Student: The target is an RNA-binding S4 domain-containing protein from Sphingorhabdus sp.

Target sequence: MRIDKLLFFLRFAKSRTLAQVWAESGHIRVNSRRVEKASLSIAIGDVITLPKGDAVVTFKLMSMPVRRGPACEAGLCYQLMD

Starting antibody Fv, with heavy (HC) and light (LC) chains each numbered sequentially: VH: EVQLQQSGPELVQPGASVKISCKTSGYPFGYLDYHWVKQSHGKSLEWIGGINLVEDTISYKQSFKDKATLTVDKSSSTAYMELNSLTSEDSAVYYCATLLFDYWGQGTLVTVSA VL: DILLTQSPAILSVSPGERVSFSCRASQSVNTSFHWFQQRINGSPRLLIEYASFLGSGIPSRFSGSGSGTDFTLTINSVESEDIADYYCQQGFNGQRTFGSGTKLEIK

Computed backbone of the complex, before any changes:
Amino acid sequence: MRIDKLLFFLRFAKSRTLAQVWAESGHIRVNSRRVEKASLSIAIGDVITLPKGDAVVTFKLMSMPVRRGPACEAGLCYQLMD
Amino acid sequence: EVQLQQSGPELVQPGASVKISCKTSGYPFGYLDYHWVKQSHGKSLEWIGGINLVEDTISYKQSFKDKATLTVDKSSSTAYMELNSLTSEDSAVYYCATLLFDYWGQGTLVTVSA
Amino acid sequence: DILLTQSPAILSVSPGERVSFSCRASQSVNTSFHWFQQRINGSPRLLIEYASFLGSGIPSRFSGSGSGTDFTLTINSVESEDIADYYCQQGFNGQRTFGSGTKLEIK
């Protein structure tokens, strides 16, 4: 799944357009590498790091979301890391 | 590919106002954050304030609230900072920065001469 | 206001040496902490964001660590191009503060 679609489905971005623009900002990292393209493919087990508010959020993708569902459904797809 | 171009140097009299521009290319304008930073000669960096276009918020450092006014013009992809009631203490280089300080303008020298 | 205390004011080292820059915040800023380089006559350049993440195009000899109040920037093997001033910045609660800077000199 594309990183921009993933961010939208997991509810880290509130719109598809914001997810795409944010993924191309250079401040999101996948497996410690800066994301350059919003089309970057994400696999289960990948570690994503992104700015949120005053801090950074890091998570491991545990399963692939099939839609933008409610927050509890999205939360089952990933594991927060410190 | 993201580039910031600031307006040129300003030589102004005490009591005047100046408006510095920061034009951005290479990223969608409505998704930028802008920050303005003062650096007096031989001194440290001082944050003045910022605009977040995603959150639609403006913040100022308290000491600059009555000195600086931050605005944007979407049609020209340009951010502005206006400094009012200039004194010699306002003589400095002023920077704009965007995308969480990842990109910086070249700086604008403001000289307030008596 | 959150104050940032950088130490020392000047570091003087030989090429190839490891060097560390220290910055302390007057209260916890979690990981909302960043490092900048400024060469003579240049604009500031982002080195490290969120305490430990490299900025765009920053060489791997740079690293950052810390959380809360105590933060460190490290250059593993100093090169002549690293001659610059180094500034810490905090961004907690939408406000920004810079440290007073540390000048790096090469012997």

Tutor: None of these binders has been made or tested; all structures and binding effects are predictions.

Student: The first trial is HC p.Phe29His, in CDR-H1, where the phenylalanine has no steady target contact. Would the binder hold on more firmly?

Tutor: No, the predicted hold is far weaker. The histidine hydrogen-bonds to target Gln20 and packs against it and Val21. However, HC Tyr27 and HC Pro28 lose packing on that helix, and HC Asp102 trades its salt bridge with target Arg34 for a hydrogen bond to target His27. The losses seem to outweigh the gains, and the starting design remains the parent sequence.

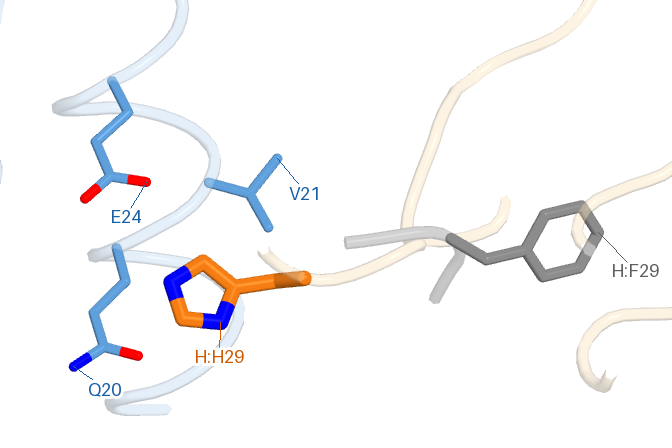
HC p.Phe29His near target Gln20, Val21 and Glu24, with the old binder laid onto the new pose, the old side chain gray, the new one orange and target residues blue. In every panel, a dashed line is a polar contact in that particular model; a bond that most other predictions lack is treated as absent in the text.

Student: LC Tyr50, in CDR-L2, rests against target Pro51, Ala55 and Val56. Does LC p.Tyr50Arg leave binding unchanged?

Tutor: No, predicted binding falls sharply, and no reliable pose emerges. That patch is nonpolar, so a flexible, charged side chain is probably a poor substitute for a flat ring.

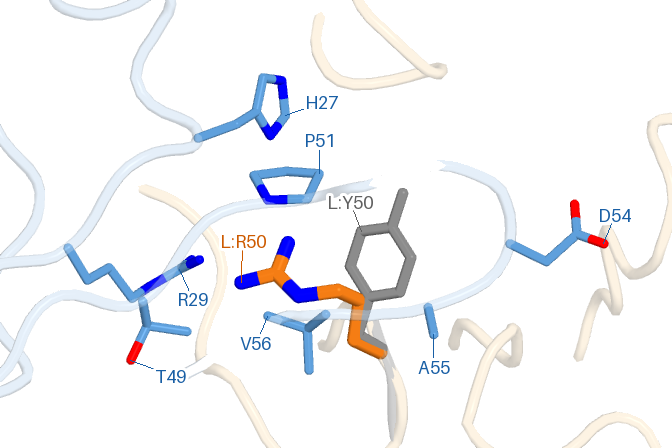
LC p.Tyr50Arg laid onto the earlier pose, near target Pro51, Ala55 and Val56.

Student: What consequence does LC p.Tyr50Phe have on that same patch?

Tutor: Modelled binding becomes weaker. The ring keeps its packing and LC Gly94 gains a backbone hydrogen bond to target Asp54, but LC Ser32 and LC Phe92 stop packing on that aspartate, and HC Pro28 leaves target Val21. The tyrosine hydroxyl may help seat the binder, though it has no evident partner.

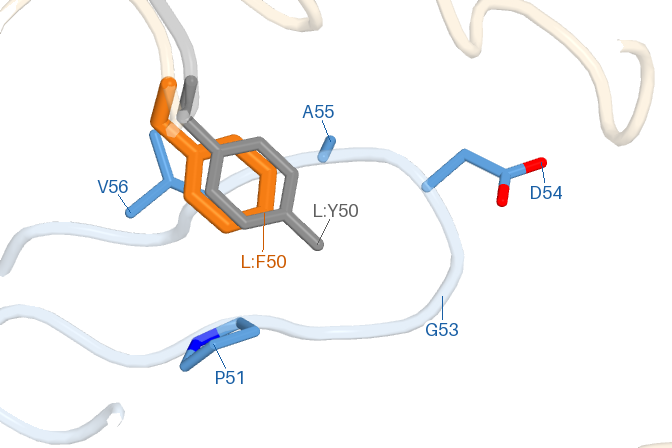
LC p.Tyr50Phe beside target Pro51, Asp54, Ala55 and Val56.

Student: HC Leu100, in CDR-H3, lies against target His27 and Pro51. Should HC p.Leu100Arg go into an affinity-maturation round?

Tutor: No, it is predicted to undermine binding severely, and the binder cannot be placed with confidence. The site probably suits a compact hydrophobic group better than a long, charged one.

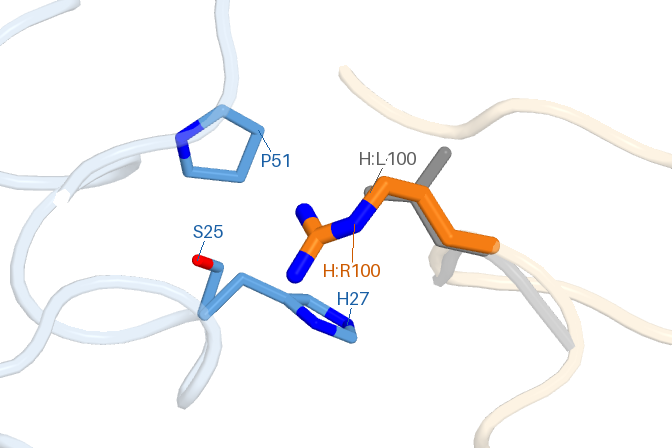
HC p.Leu100Arg laid onto the earlier pose, near target Ser25, His27 and Pro51.

Student: HC Val54, in CDR-H2, only grazes target Leu18. Would HC p.Val54Ala compromise the hold?

Tutor: Yes, the computed hold weakens. Alanine does pack on Leu18, and HC Leu100 reaches target Trp22, but the binder loses packing on target Ser25 and Val56, along with HC Asp102's salt bridge. The smaller side chain may let it settle at a less favorable angle.

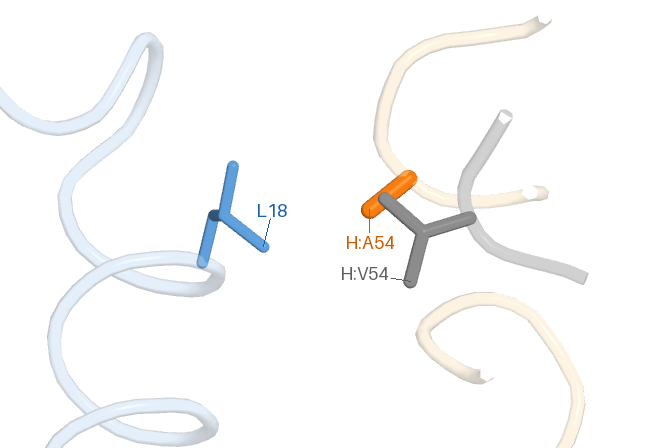
HC p.Val54Ala beside target Leu18.

Student: LC Ser56, in CDR-L2, just brushes target Arg34. Would LC p.Ser56Asp give a firmer hold?

Tutor: No, a much weaker one is predicted, with no trustworthy pose. An acid near an arginine looks attractive, but one neighbor does not define the electrostatic environment. Without a pose, the cause stays uncertain.

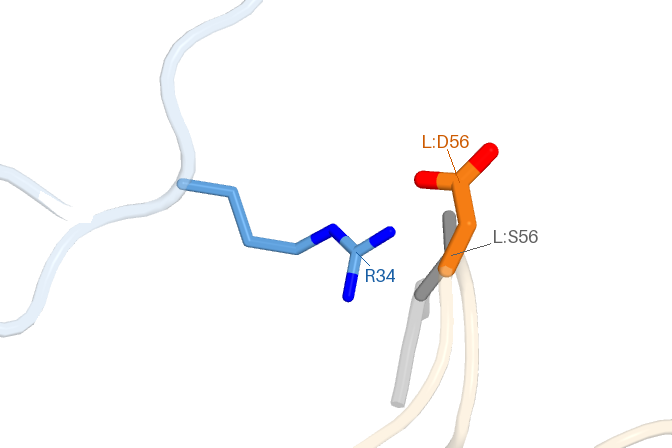
LC p.Ser56Asp near target Arg34.

Student: LC Phe92, in CDR-L3, packs against target Asp54. Does LC p.Phe92Gly leave binding unchanged?

Tutor: No, expected binding drops steeply, and the complex has no convincing arrangement. Glycine removes the side chain and frees the backbone, which may unsettle the loop facing Asp54.

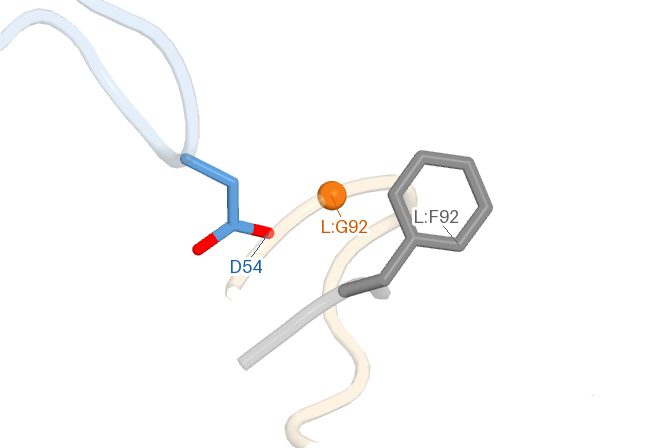
LC p.Phe92Gly near target Asp54.

Student: HC Asp102, in CDR-H3, packs on target His27 and forms a salt bridge with target Arg34. What does HC p.Asp102Gly do to binding?

Tutor: Predicted binding becomes far weaker. Glycine hardly reaches His27 and cannot pair with Arg34, and LC Glu49 loses its own salt bridge to that arginine. A few contacts appear elsewhere, but they apparently cannot replace an acid facing this basic region.

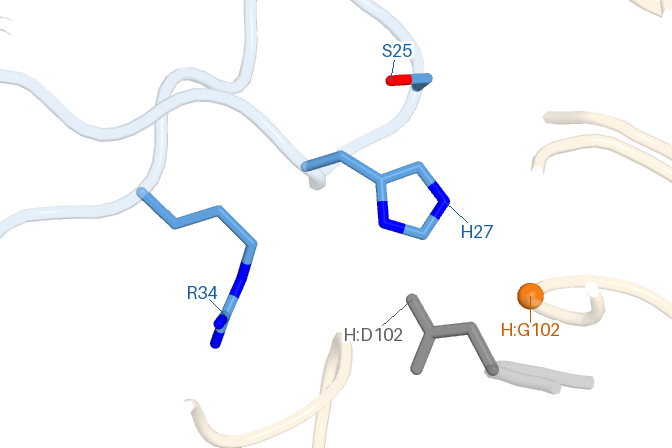
HC p.Asp102Gly with target Ser25, His27 and Arg34.

Student: LC Gly94, in CDR-L3, makes only glancing contact with target Asp54. Should LC p.Gly94Asn go into maturation?

Tutor: It is optional, since modelled binding is about the same. Asparagine stays equally peripheral, so it probably has little to engage. The parent sequence keeps glycine.

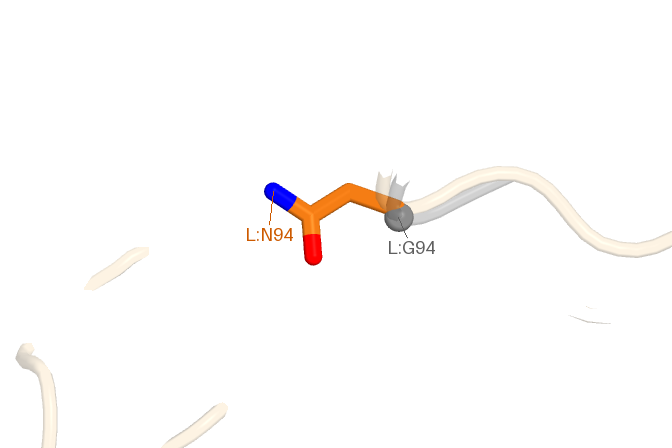
LC p.Gly94Asn, with no target residue close enough to be drawn.

Student: Back at LC Phe92, which leans on target Asp54, would LC p.Phe92Met compromise the hold?

Tutor: Unlikely; the predicted hold tightens, and this mutation enters the parent sequence. Methionine scarcely touches Asp54, and LC Glu49 loses its packing on target His27, so the contacts do not explain the gain. Perhaps a flexible side chain supports the loop, as glycine cannot, with less crowding than a ring.

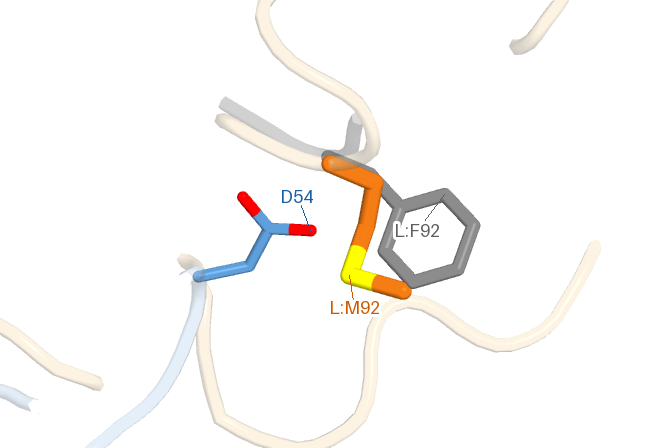
LC p.Phe92Met near target Asp54.

Student: LC Ser56 still sits at the fringe of target Arg34. Would LC p.Ser56Arg make the binder hold more firmly?

Tutor: Yes, more firmly by prediction, and it joins LC Met92 in the parent sequence. The arginine forms a salt bridge with target Glu36 and a hydrogen bond to the backbone of target Ser25, while the LC Gly55 backbone bonds to target Arg34. There are costs: the new positive charge lies near Arg34, which loses its salt bridges to HC Asp102 and LC Glu49. Reaching Glu36 seems to compensate, and that acid might also be why aspartate fares badly here.

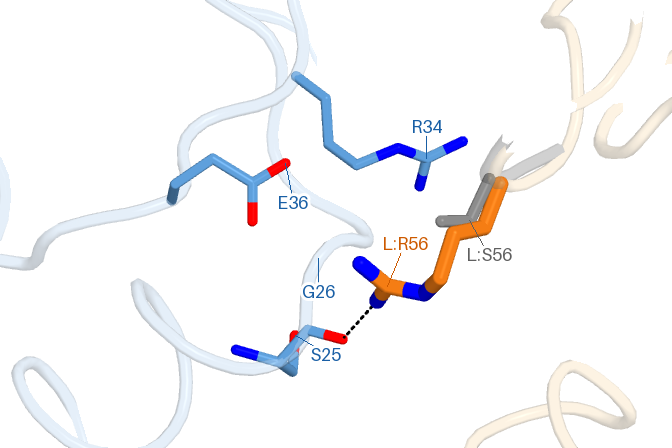
LC p.Ser56Arg among target Ser25, Gly26, Arg34 and Glu36.

Student: LC Gly91, in CDR-L3, is barely in reach of target Asp54. Does LC p.Gly91Ser leave binding unchanged?

Tutor: No, computed binding goes down. Serine gets no better purchase, and LC Ser32 loses its packing on Asp54, although HC Val54 gains some on target Leu18. Even a small side chain may disturb how these light-chain loops fit together.

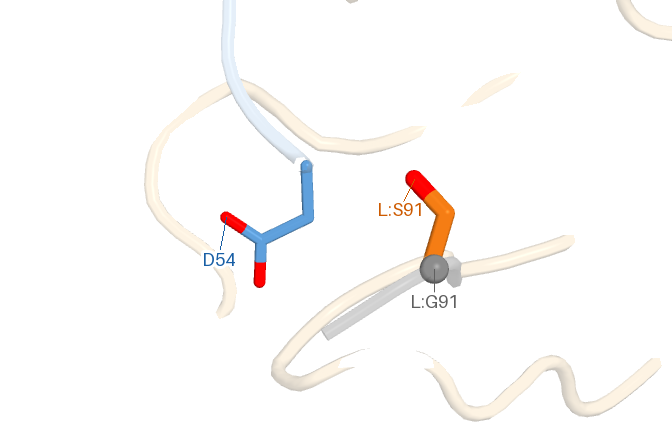
LC p.Gly91Ser near target Asp54.

Student: HC Pro28, in CDR-H1, sits against target Val21. What consequence does HC p.Pro28Leu have?

Tutor: Essentially none for predicted binding, so proline stays. Leucine also packs on Val21, while HC Tyr27 moves from target Val21 and Ser25 to Glu24, and packing appears on target Leu18 and Trp22. It looks like an even exchange.

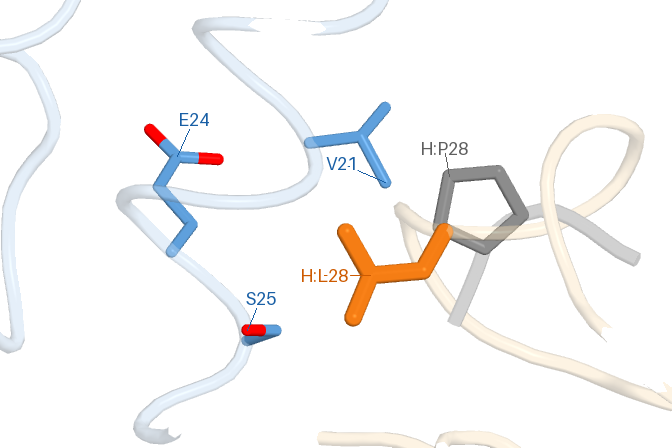
HC p.Pro28Leu beside target Val21, Glu24 and Ser25.

Student: HC Phe29 has no steady target contact in the current parent sequence either. Should HC p.Phe29His go into maturation on this background?

Tutor: Yes, here it is predicted to boost binding, and it is carried forward. The histidine now packs on and hydrogen-bonds to target Glu24. HC Tyr27 leaves target Val21 and Ser25 to bond with the Glu24 backbone, and HC Leu32 packs on target Trp22 and Ser25. The two light-chain mutations together may favor a pose in which histidine finds a better partner than target Gln20. A mutation's value can depend on its background.

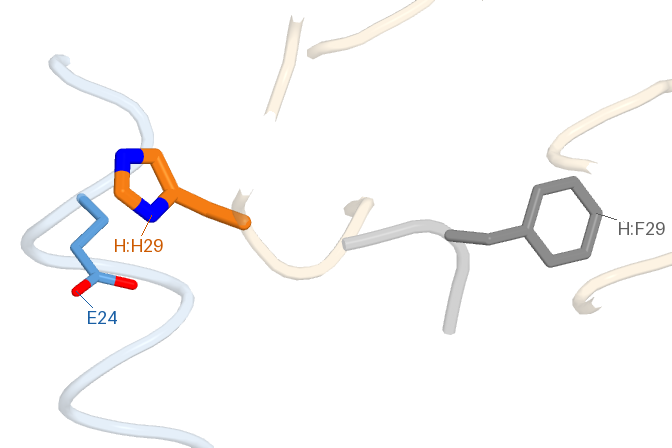
HC p.Phe29His near target Glu24, with the old binder laid onto the new pose.

Student: HC Val54 now packs on target Leu18 and Trp22. Would HC p.Val54Leu compromise the hold?

Tutor: Yes, the modelled hold loosens. Leucine keeps both contacts and adds target Val21, and HC His29 reaches target Gln20, but HC Leu32 comes off target Ser25. With alanine also unfavorable on the earlier parent sequence, valine's size and branching seem to fit best.

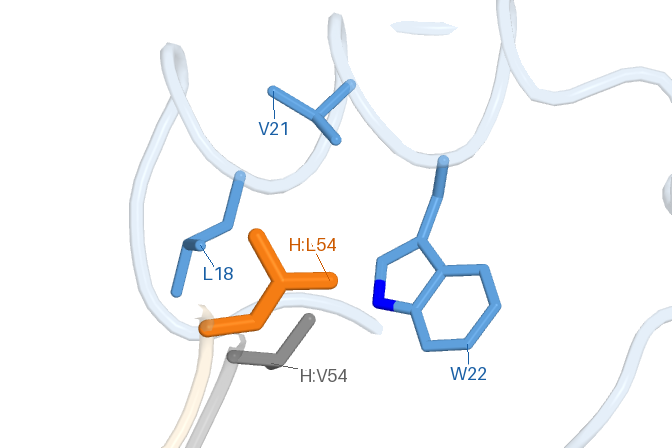
HC p.Val54Leu against target Leu18, Val21 and Trp22.

Student: LC Thr31, in CDR-L1, skims target Ala55 and Val56. Would LC p.Thr31Tyr give a firmer hold?

Tutor: No, the expected hold is far weaker. The ring merely grazes Val56, and LC Ser32 loses its packing on target Asp54. The added bulk may displace the loop, though these modest changes do not fully explain so large a drop.

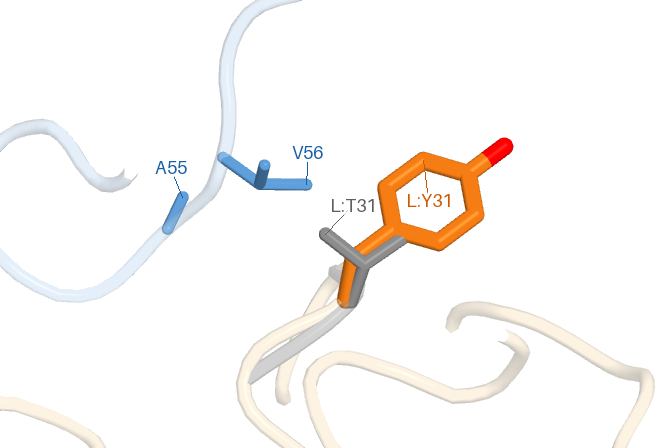
LC p.Thr31Tyr near target Ala55 and Val56.

Student: HC Leu100 now lies against target Trp22 and His27. Does HC p.Leu100Tyr leave binding unchanged?

Tutor: No, predicted binding falls a long way. Tyrosine hydrogen-bonds to Trp22 and packs on target His27 and Pro51. Despite some other new packing, HC Tyr27 loses its bond to target Glu24, HC His29 its packing there, and HC Leu32 its contact with Trp22. Like arginine, tyrosine is probably too large, and it seems to shift CDR-H1 along the helix.

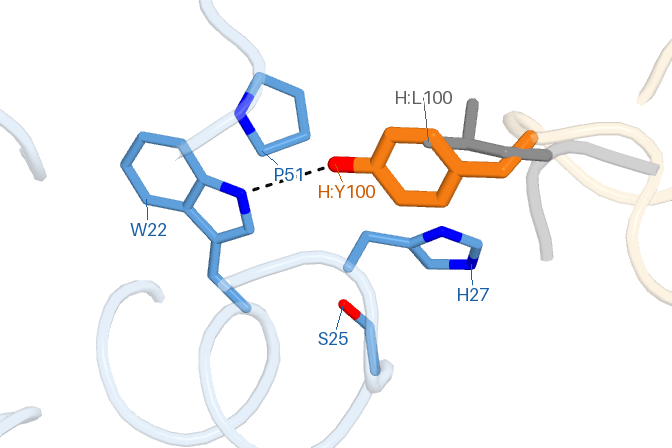
HC p.Leu100Tyr among target Trp22, Ser25, His27 and Pro51.

Student: Which design comes out best overall?

Tutor: The one carrying LC p.Phe92Met, LC p.Ser56Arg and HC p.Phe29His. It is predicted to bind far better than the starting design, with a confidently modelled interface.

Final sequence: VH: EVQLQQSGPELVQPGASVKISCKTSGYPHGYLDYHWVKQSHGKSLEWIGGINLVEDTISYKQSFKDKATLTVDKSSSTAYMELNSLTSEDSAVYYCATLLFDYWGQGTLVTVSA VL: DILLTQSPAILSVSPGERVSFSCRASQSVNTSFHWFQQRINGSPRLLIEYASFLGRGIPSRFSGSGSGTDFTLTINSVESEDIADYYCQQGMNGQRTFGSGTKLEIK

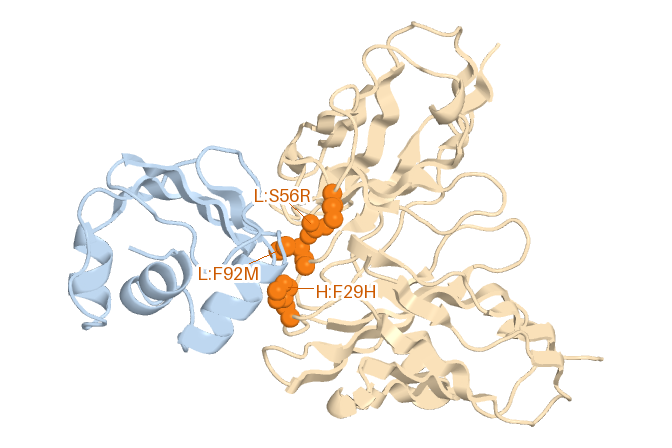
The whole final complex, with the target pale blue, the binder pale orange and side chains that differ from the start as orange spheres.

Student: So what does this target want from a binder?

Tutor: Around target His27, the predictions favor a compact hydrophobic residue at HC Leu100 and hydrogen bonds from HC Asp102, LC Glu49 and the HC Leu99 backbone. LC Glu49 also pairs with target Arg29, while a long, positive side chain at LC Arg56 reaches target Glu36.

Along the target's helix, they favor moderate hydrophobic side chains, HC Val54 and HC Leu32, against Leu18, Trp22 and Ser25. HC His29 offers a polar partner to target Glu24, but helps only with the light-chain mutations present. The target's nonpolar Pro51, Ala55 and Val56 patch prefers the ring of LC Tyr50, hydroxyl included. Beside target Asp54, held by LC Ser32 and the LC Asn93 backbone, the preferred residues are LC Gly91 and a flexible LC Met92.

The predictions argue against arginine at LC 50, arginine or tyrosine at HC 100, aspartate at LC 56, glycine at LC 92 or HC 102, and a bulky ring at LC 31. Above all, they disfavor gaining a local contact at the expense of the fit elsewhere.